Client: What surface does this nanobody cover on its target, a halobacterial output domain-containing protein?

Consultant: An exposed strand, a neighbouring helix and the loops around them. All structures and binding outcomes here are computational estimates, and none has been measured.

Client: These are the sequences, numbered sequentially rather than by an antibody scheme.

Target: MTKTDVVTSVVKAVAAQDGVEPAELDLLYEYIDPEILENLCDQEKGDWNFTFQYSDHQVTLTHEGQIFVDGVLHTTSVSTTGE

Starting binder: QVQLQESGGGLVQAGGSLRLSCAASGNTSSIDVMGWYRQAPGKERELVASILRGGATIYADSVKGRFTISRDNAKNTVYLQMNSLKPEDTAVYYCAAGDEFSLGRVSDGGEDYEYWGQGTQVTVSS

Co-folded model of the target and the binder:
Amino acid sequence: MTKTDVVTSVVKAVAAQDGVEPAELDLLYEYIDPEILENLCDQEKGDWNFTFQYSDHQVTLTHEGQIFVDGVLHTTSVSTTGE
Amino acid sequence: QVQLQESGGGLVQAGGSLRLSCAASGNTSSIDVMGWYRQAPGKERELVASILRGGATIYADSVKGRFTISRDNAKNTVYLQMNSLKPEDTAVYYCAAGDEFSLGRVSDGGEDYEYWGQGTQVTVSS
Repeated sequence: MTKTDVVTSVVKAVAAQDGVEPAELDLLYEYIDPEILENLCDQEKGDWNFTFQYSDHQVTLTHEGQIFVDGVLHTTSVSTTGE
Repeated sequence: QVQLQESGGGLVQAGGSLRLSCAASGNTSSIDVMGWYRQAPGKERELVASILRGGATIYADSVKGRFTISRDNAKNTVYLQMNSLKPEDTAVYYCAAGDEFSLGRVSDGGEDYEYWGQGTQVTVSS
């Protein structure tokens, strides 16, 4: 998947958790360099879980492309090999 | 230049705990990521856990829930608390450090990490 899609998916997942529109959230860059997320998603293998702070939430991105916000799985499409 | 000094390895019985430490010295301002890789005899080096300066963490699935990585930025030191140890955790544990791009190939034995320690042996007996 493209690097832009993981950033969008993370922001959408946190916005959904908070019941707000993505535009109402703090900028992701203020909490983590988005390139880190994009580089992790470009990998085709591994058994890893990446956890970071965004706003007042703990966000986990898995090697399978799942996004958890405070332990709750969100139905966002993030692919480590494209869409 | 950065030098990494590991400590805390040893022999422990299954179900036991160990805590590894790795202190970075030298020109550490460029270090964004520190972490641990391990290599058992006859196997490839594999990720255990890494932590970014800001506190973000990455774990291999095989150790998540049992191992905890933490970082003291003032001391440029990373710690790996290893609980519920199993014989399959037996390996040489290597500290690694680098910039944020070190995570570029997290599952390839850490090849993008610039600095490496000498390794510390962890042996878990039944």

If the binder takes A56N/I58K, what outcome would you anticipate?

Consultant: A large predicted decline. In the binder's CDR2, A56 rests against target F50 and F52, and I58 against W48 and F50. The variant cannot be placed reliably. Polar groups probably suit this aromatic patch poorly, though either edit could be responsible.

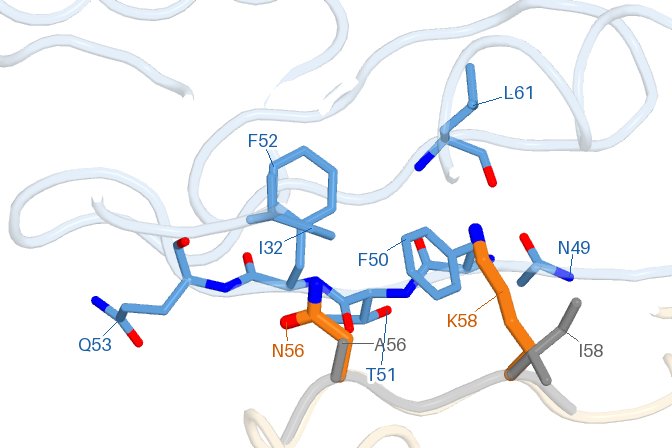
A56N/I58K laid onto the earlier pose near target F50 and F52, with old side chains gray, new ones orange and target residues blue. In every panel, a dashed line is a polar contact in that particular model; the description keeps to bonds found in a majority of the models.

Client: Is F101L likely to gain or lose affinity?

Consultant: Neither; predicted affinity holds. In CDR3, F101 only grazes target E35, and leucine makes no lasting contact, so the ring seems dispensable.

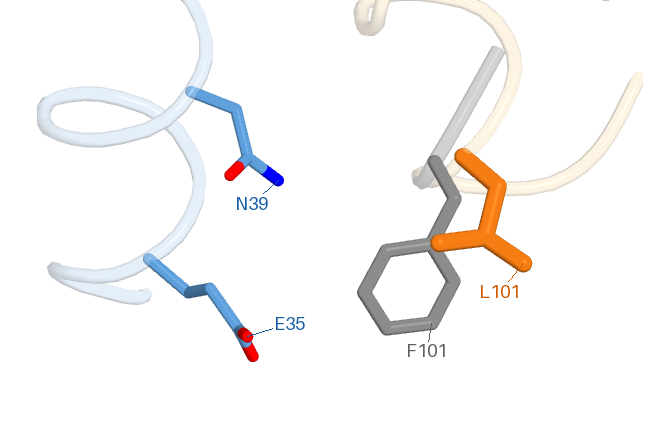
F101L near target E35 and N39.

Client: Would you class G104N/V106L as enhancing, neutral or detrimental?

Consultant: Neutral, as modelled. These CDR3 positions face target Q43. Asparagine adds hydrogen bonds to target N39 and Q43, and leucine extends to L40 and W48. Binder I58 loses W48, however, which may offset the additions.

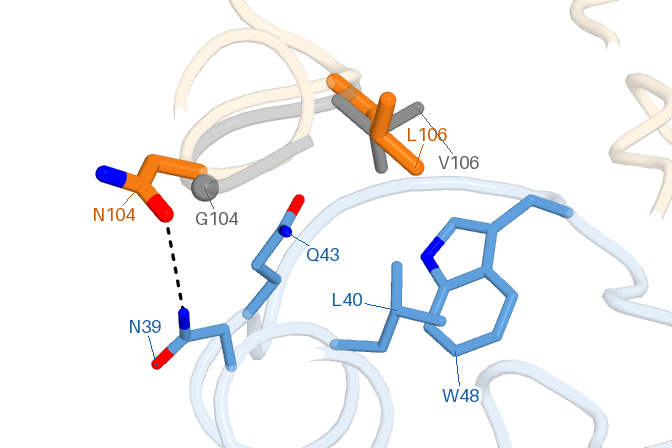
G104N/V106L with target N39, L40, Q43 and W48.

Client: Can Y59L out-bind the current lead?

Consultant: No, the prediction is a tie. This CDR2 position pairs with target N49 backbone to backbone, which leucine does as readily as tyrosine. Binder I58 again slips off target W48, without apparent cost.

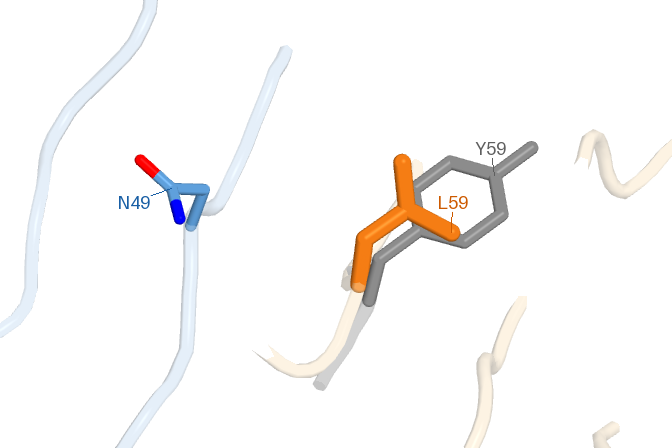
Y59L beside target N49.

Client: Does L52Y/R105L make a better or worse binder?

Consultant: Worse, by prediction. CDR2's L52 lies against target I36 and F50, while tyrosine keeps only I36. Position 105 loses its faint touch on target Q43, and binder L103 and S107 lose hydrogen bonds to Q43 and K45. The edits' shares are unclear.

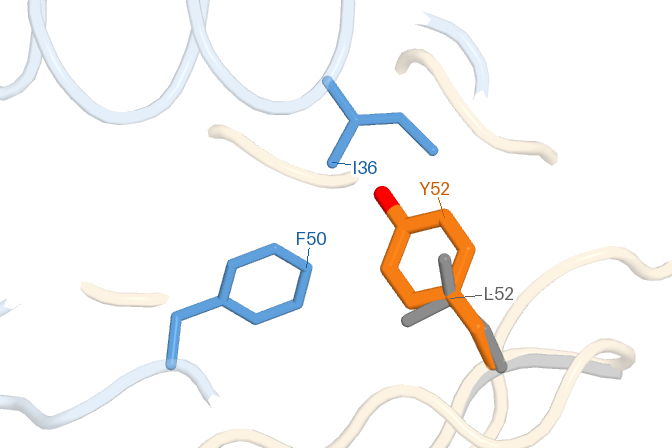
L52Y with target I36 and F50.

Client: What would you expect from L52Y/F101W?

Consultant: A predicted decline. Tyrosine now keeps only target F50, and tryptophan merely brushes E35, as phenylalanine does. Binder L103 gains target I36, but both it and V106 lose backbone hydrogen bonds to Q43. The shared tyrosine is suspect, though not isolated.

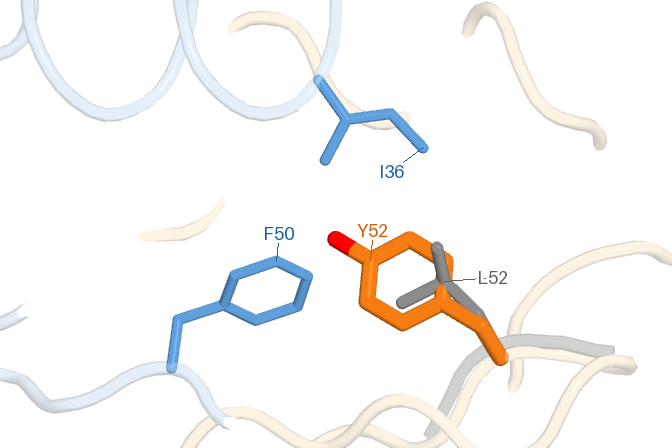
L52Y near target I36 and F50.

Client: Should T57Q/S107M gain or lose affinity?

Consultant: It is expected to gain, and becomes the current lead. CDR2 position 57 keeps its backbone pairing with target T51. In CDR3, serine's hydrogen bond to the target K45 backbone gives way to methionine lying against Q43, G46 and W48, with a backbone bond to Q43. Binder D108 also forms a salt bridge with target K45. The long, flexible methionine plausibly fills this hollow better, but the edits come together.

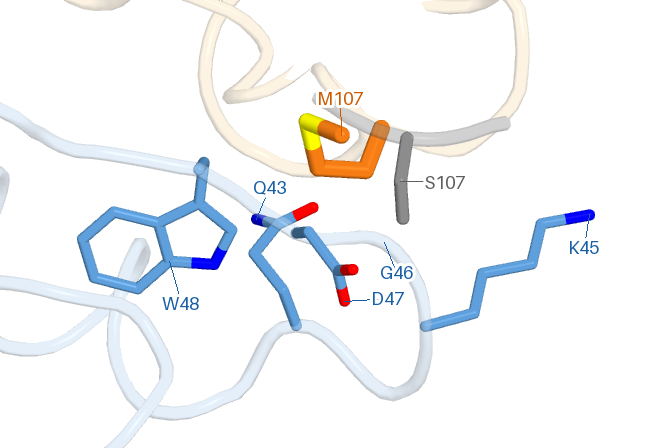
S107M among target Q43, K45, G46 and W48.

Client: How would you classify I58M/E100N?

Consultant: Detrimental in the model. Methionine touches target L40, W48 and F50, just as isoleucine does in the current lead. Asparagine in CDR3 removes a like-charge pairing with target D33 and meets I36. That sounds favorable, so the contacts don't explain the loss.

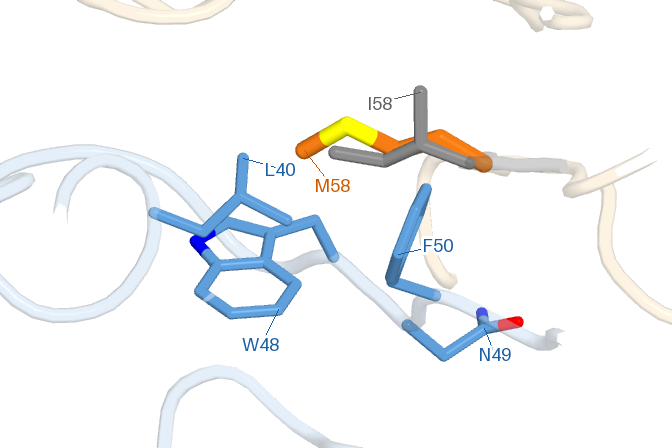
I58M against target L40, W48 and F50.

Client: Can L103D beat the current lead?

Consultant: No, it is predicted to fall far short. L103's backbone hydrogen-bonds to target Q43, whereas aspartate only skims N39, and binder M107 loses its Q43 bond too. A negative charge near the target's acidic D33 and E35 may displace CDR3.

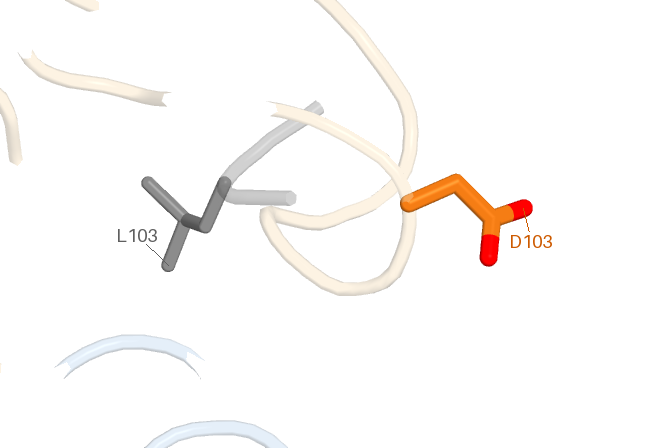
L103D with the old binder laid onto the new pose and no target residue close enough to draw.

Client: Is L52Y alone better or worse?

Consultant: Much worse, as computed. Tyrosine presses on target I36 and F50, which leucine only lightly touches in the current lead, while binder L103 trades its bond to target Q43 for N39. All three tyrosine variants lose that bond, suggesting the bulky ring shifts CDR3.

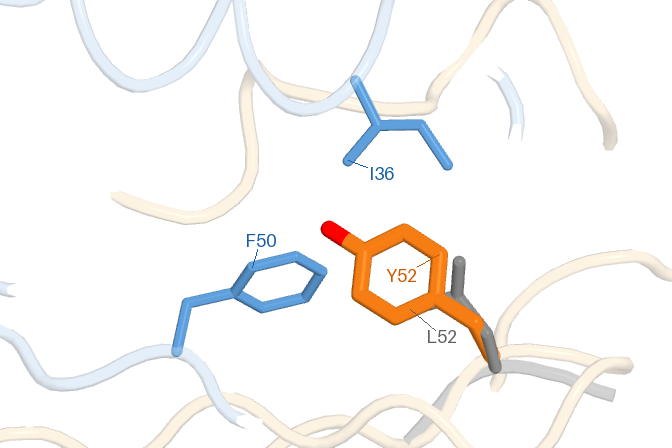
L52Y beside target I36 and F50.

Client: What do you anticipate for Y59Q?

Consultant: A predicted improvement, making it the current lead. The backbone pairing with target N49 stays, and glutamine's side-chain amide now hydrogen-bonds to N49 too, although binder K64 loses touch with it. Leucine has no such group, which may be why it only ties.

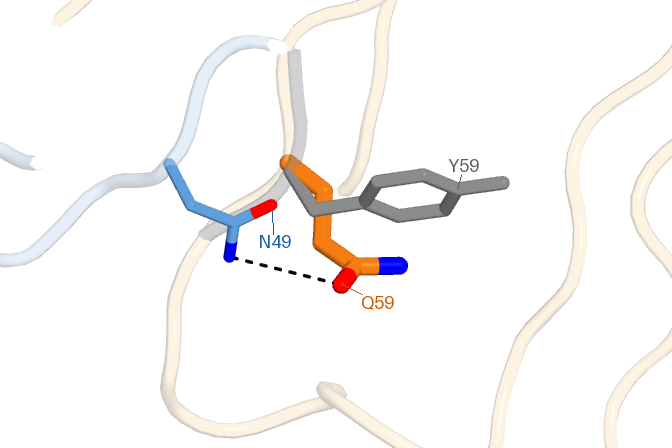
Y59Q beside target N49.

Client: Is G104A/V106L likely to gain or lose?

Consultant: It loses predicted affinity. Alanine keeps glycine's backbone bond to target Q43, but leucine only grazes L40 and Q43, where valine sits firmly on Q43. Binder I58 moves from target W48 to F50. Looser packing may matter, though V106L is tolerated earlier alongside G104N.

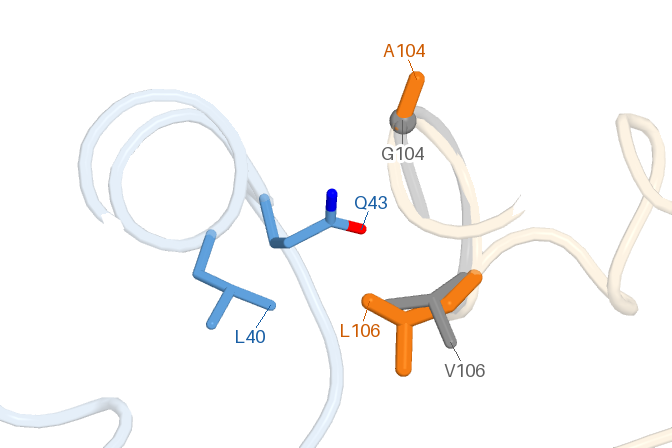
G104A/V106L near target L40 and Q43.

Client: Is I58L enhancing, neutral or detrimental?

Consultant: Neutral, by prediction. Isoleucine here contacts target W48, and leucine adds L40 and F50. Either branched hydrophobe seems adequate, and the wider contact brings no evident benefit.

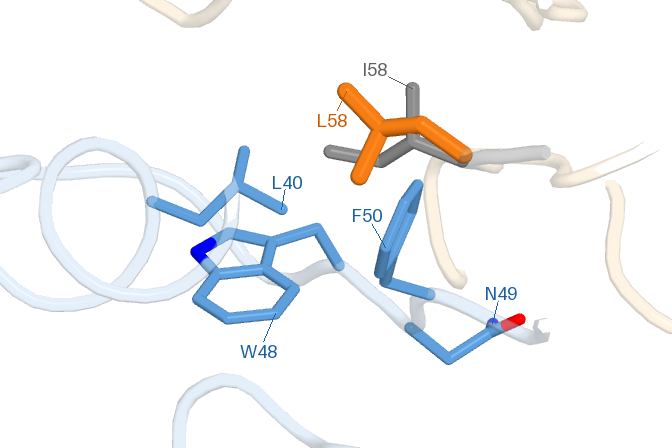
I58L against target L40, W48 and F50.

Client: Can G55A/A56P out-bind the current lead?

Consultant: No, modelled binding is far weaker. CDR2 position 55 loses its slight contact with target T51, while proline keeps F50 and F52 and adds I32. Binder L103 loses its bond to target Q43, and D108 its bridge to K45. Both edits restrict the backbone, perhaps tilting the whole binder.

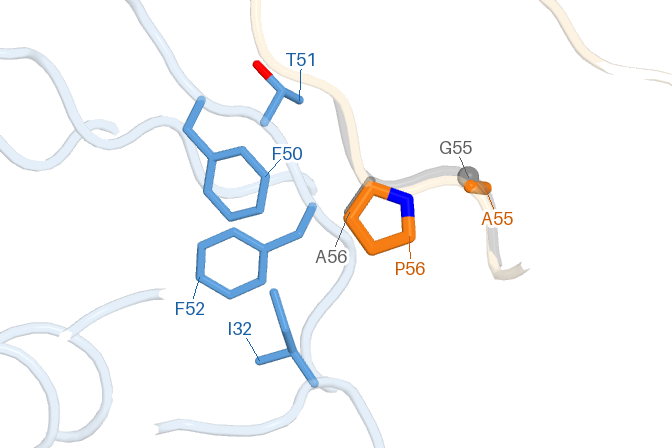
G55A/A56P with target I32, F50, T51 and F52.

Client: Better or worse with L52I/D108R?

Consultant: Far worse in the prediction. Isoleucine brushes target I36 and drops leucine's light F50 contact. Arginine forfeits the salt bridge with target K45, only skimming N39 and Q43, and binder L103 loses its Q43 bond. Repulsion from K45 is plausible, but L52I may contribute.

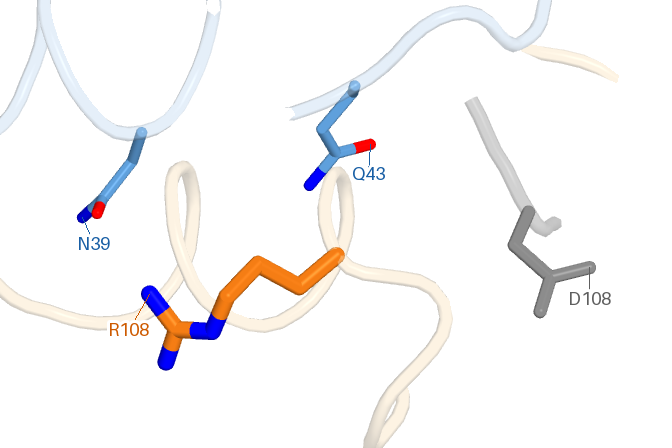
D108R near target N39 and Q43, with the old binder laid onto the new pose.

Client: What outcome would Q57F/G104R have?

Consultant: A computed improvement, so it becomes the current lead. Phenylalanine keeps the backbone pairing with target T51 and lays its ring against that residue. Arginine keeps the backbone bond to target Q43 and adds a salt bridge with E35. Binder L52 also settles onto target I36 and F50. Either edit could supply the gain.

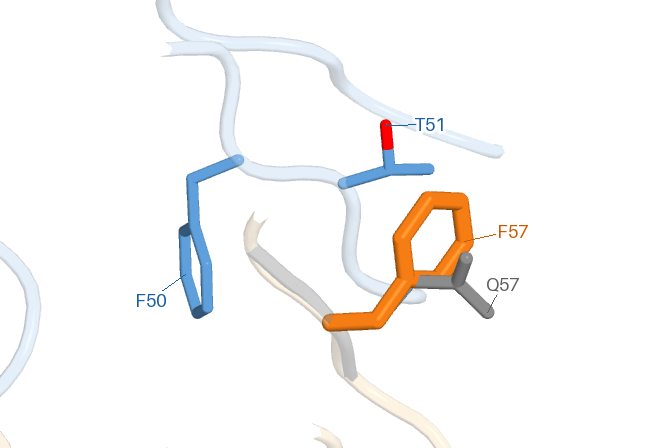
Q57F beside target F50 and T51.

Client: Does A56G/M107S gain or lose affinity?

Consultant: It is expected to lose. Glycine lacks alanine's methyl and only grazes target F50, T51 and F52. Serine returns to target K45, giving up methionine's hold on Q43, G46 and W48. Both edits remove nonpolar packing, the likely cost.

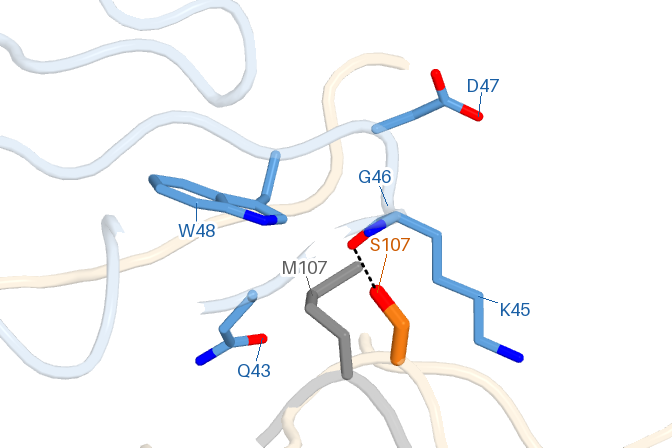
M107S among target Q43, K45, G46 and W48.

Client: How would you class R104K?

Consultant: Neutral, as predicted. Lysine keeps the backbone bond to target Q43 but loses the E35 salt bridge, and binder L103 loses its Q43 bond. Neither contact appears essential by itself, though the retained positive charge may still help.

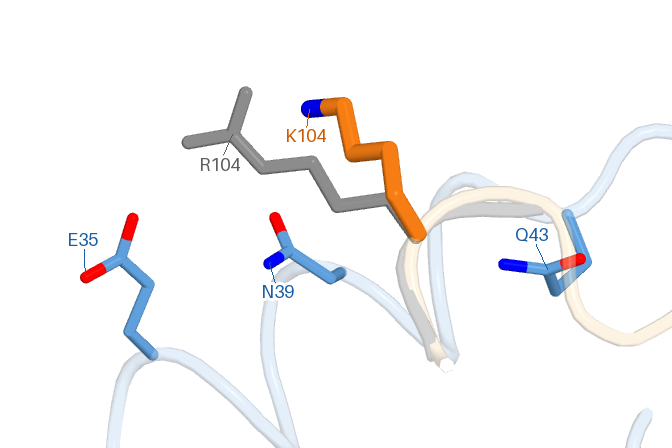
R104K near target E35, N39 and Q43.

Client: Which design is best overall?

Consultant: The lead from the Q57F/G104R round, carrying T57F/Y59Q/G104R/S107M relative to the start. Its predicted binding is far better, and its interface is modelled with confidence.

Final binder: QVQLQESGGGLVQAGGSLRLSCAASGNTSSIDVMGWYRQAPGKERELVASILRGGAFIQADSVKGRFTISRDNAKNTVYLQMNSLKPEDTAVYYCAAGDEFSLRRVMDGGEDYEYWGQGTQVTVSS

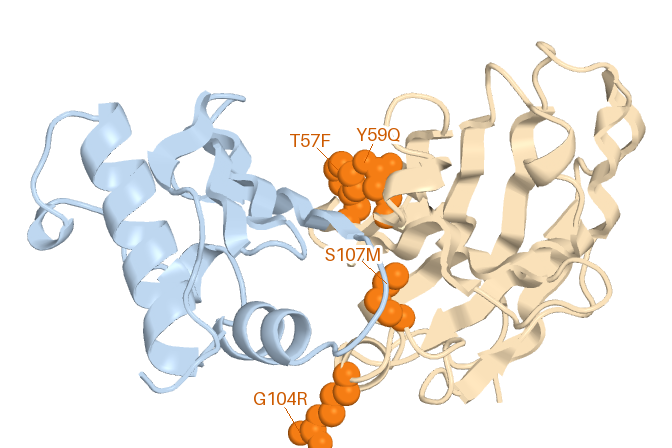
The final complex, with target pale blue, binder pale orange and side chains that differ from the start as orange spheres.

Client: So what does this target want from a binder?

Consultant: The predictions favor backbone pairing from binder 57, 59 and 61 to target T51, N49 and D47, with glutamine at 59 adding a side-chain bond and phenylalanine fitting at 57. Over target I36, W48, F50 and F52, they favor modest nonpolar residues: leucine at 52, alanine at 56, and isoleucine or leucine at 58.

In CDR3 they favor backbone bonds to target Q43 and leucine at 103. With less certainty, since these come from paired edits, they favor methionine at 107 against target W48, aspartate at 108 facing K45, and arginine or lysine at 104 near E35.

The clearest things to avoid are tyrosine at 52 and aspartate at 103. The paired edits also caution against polar residues at 56 and 58, a stiffened turn at 55 and 56, and a positive charge at 108.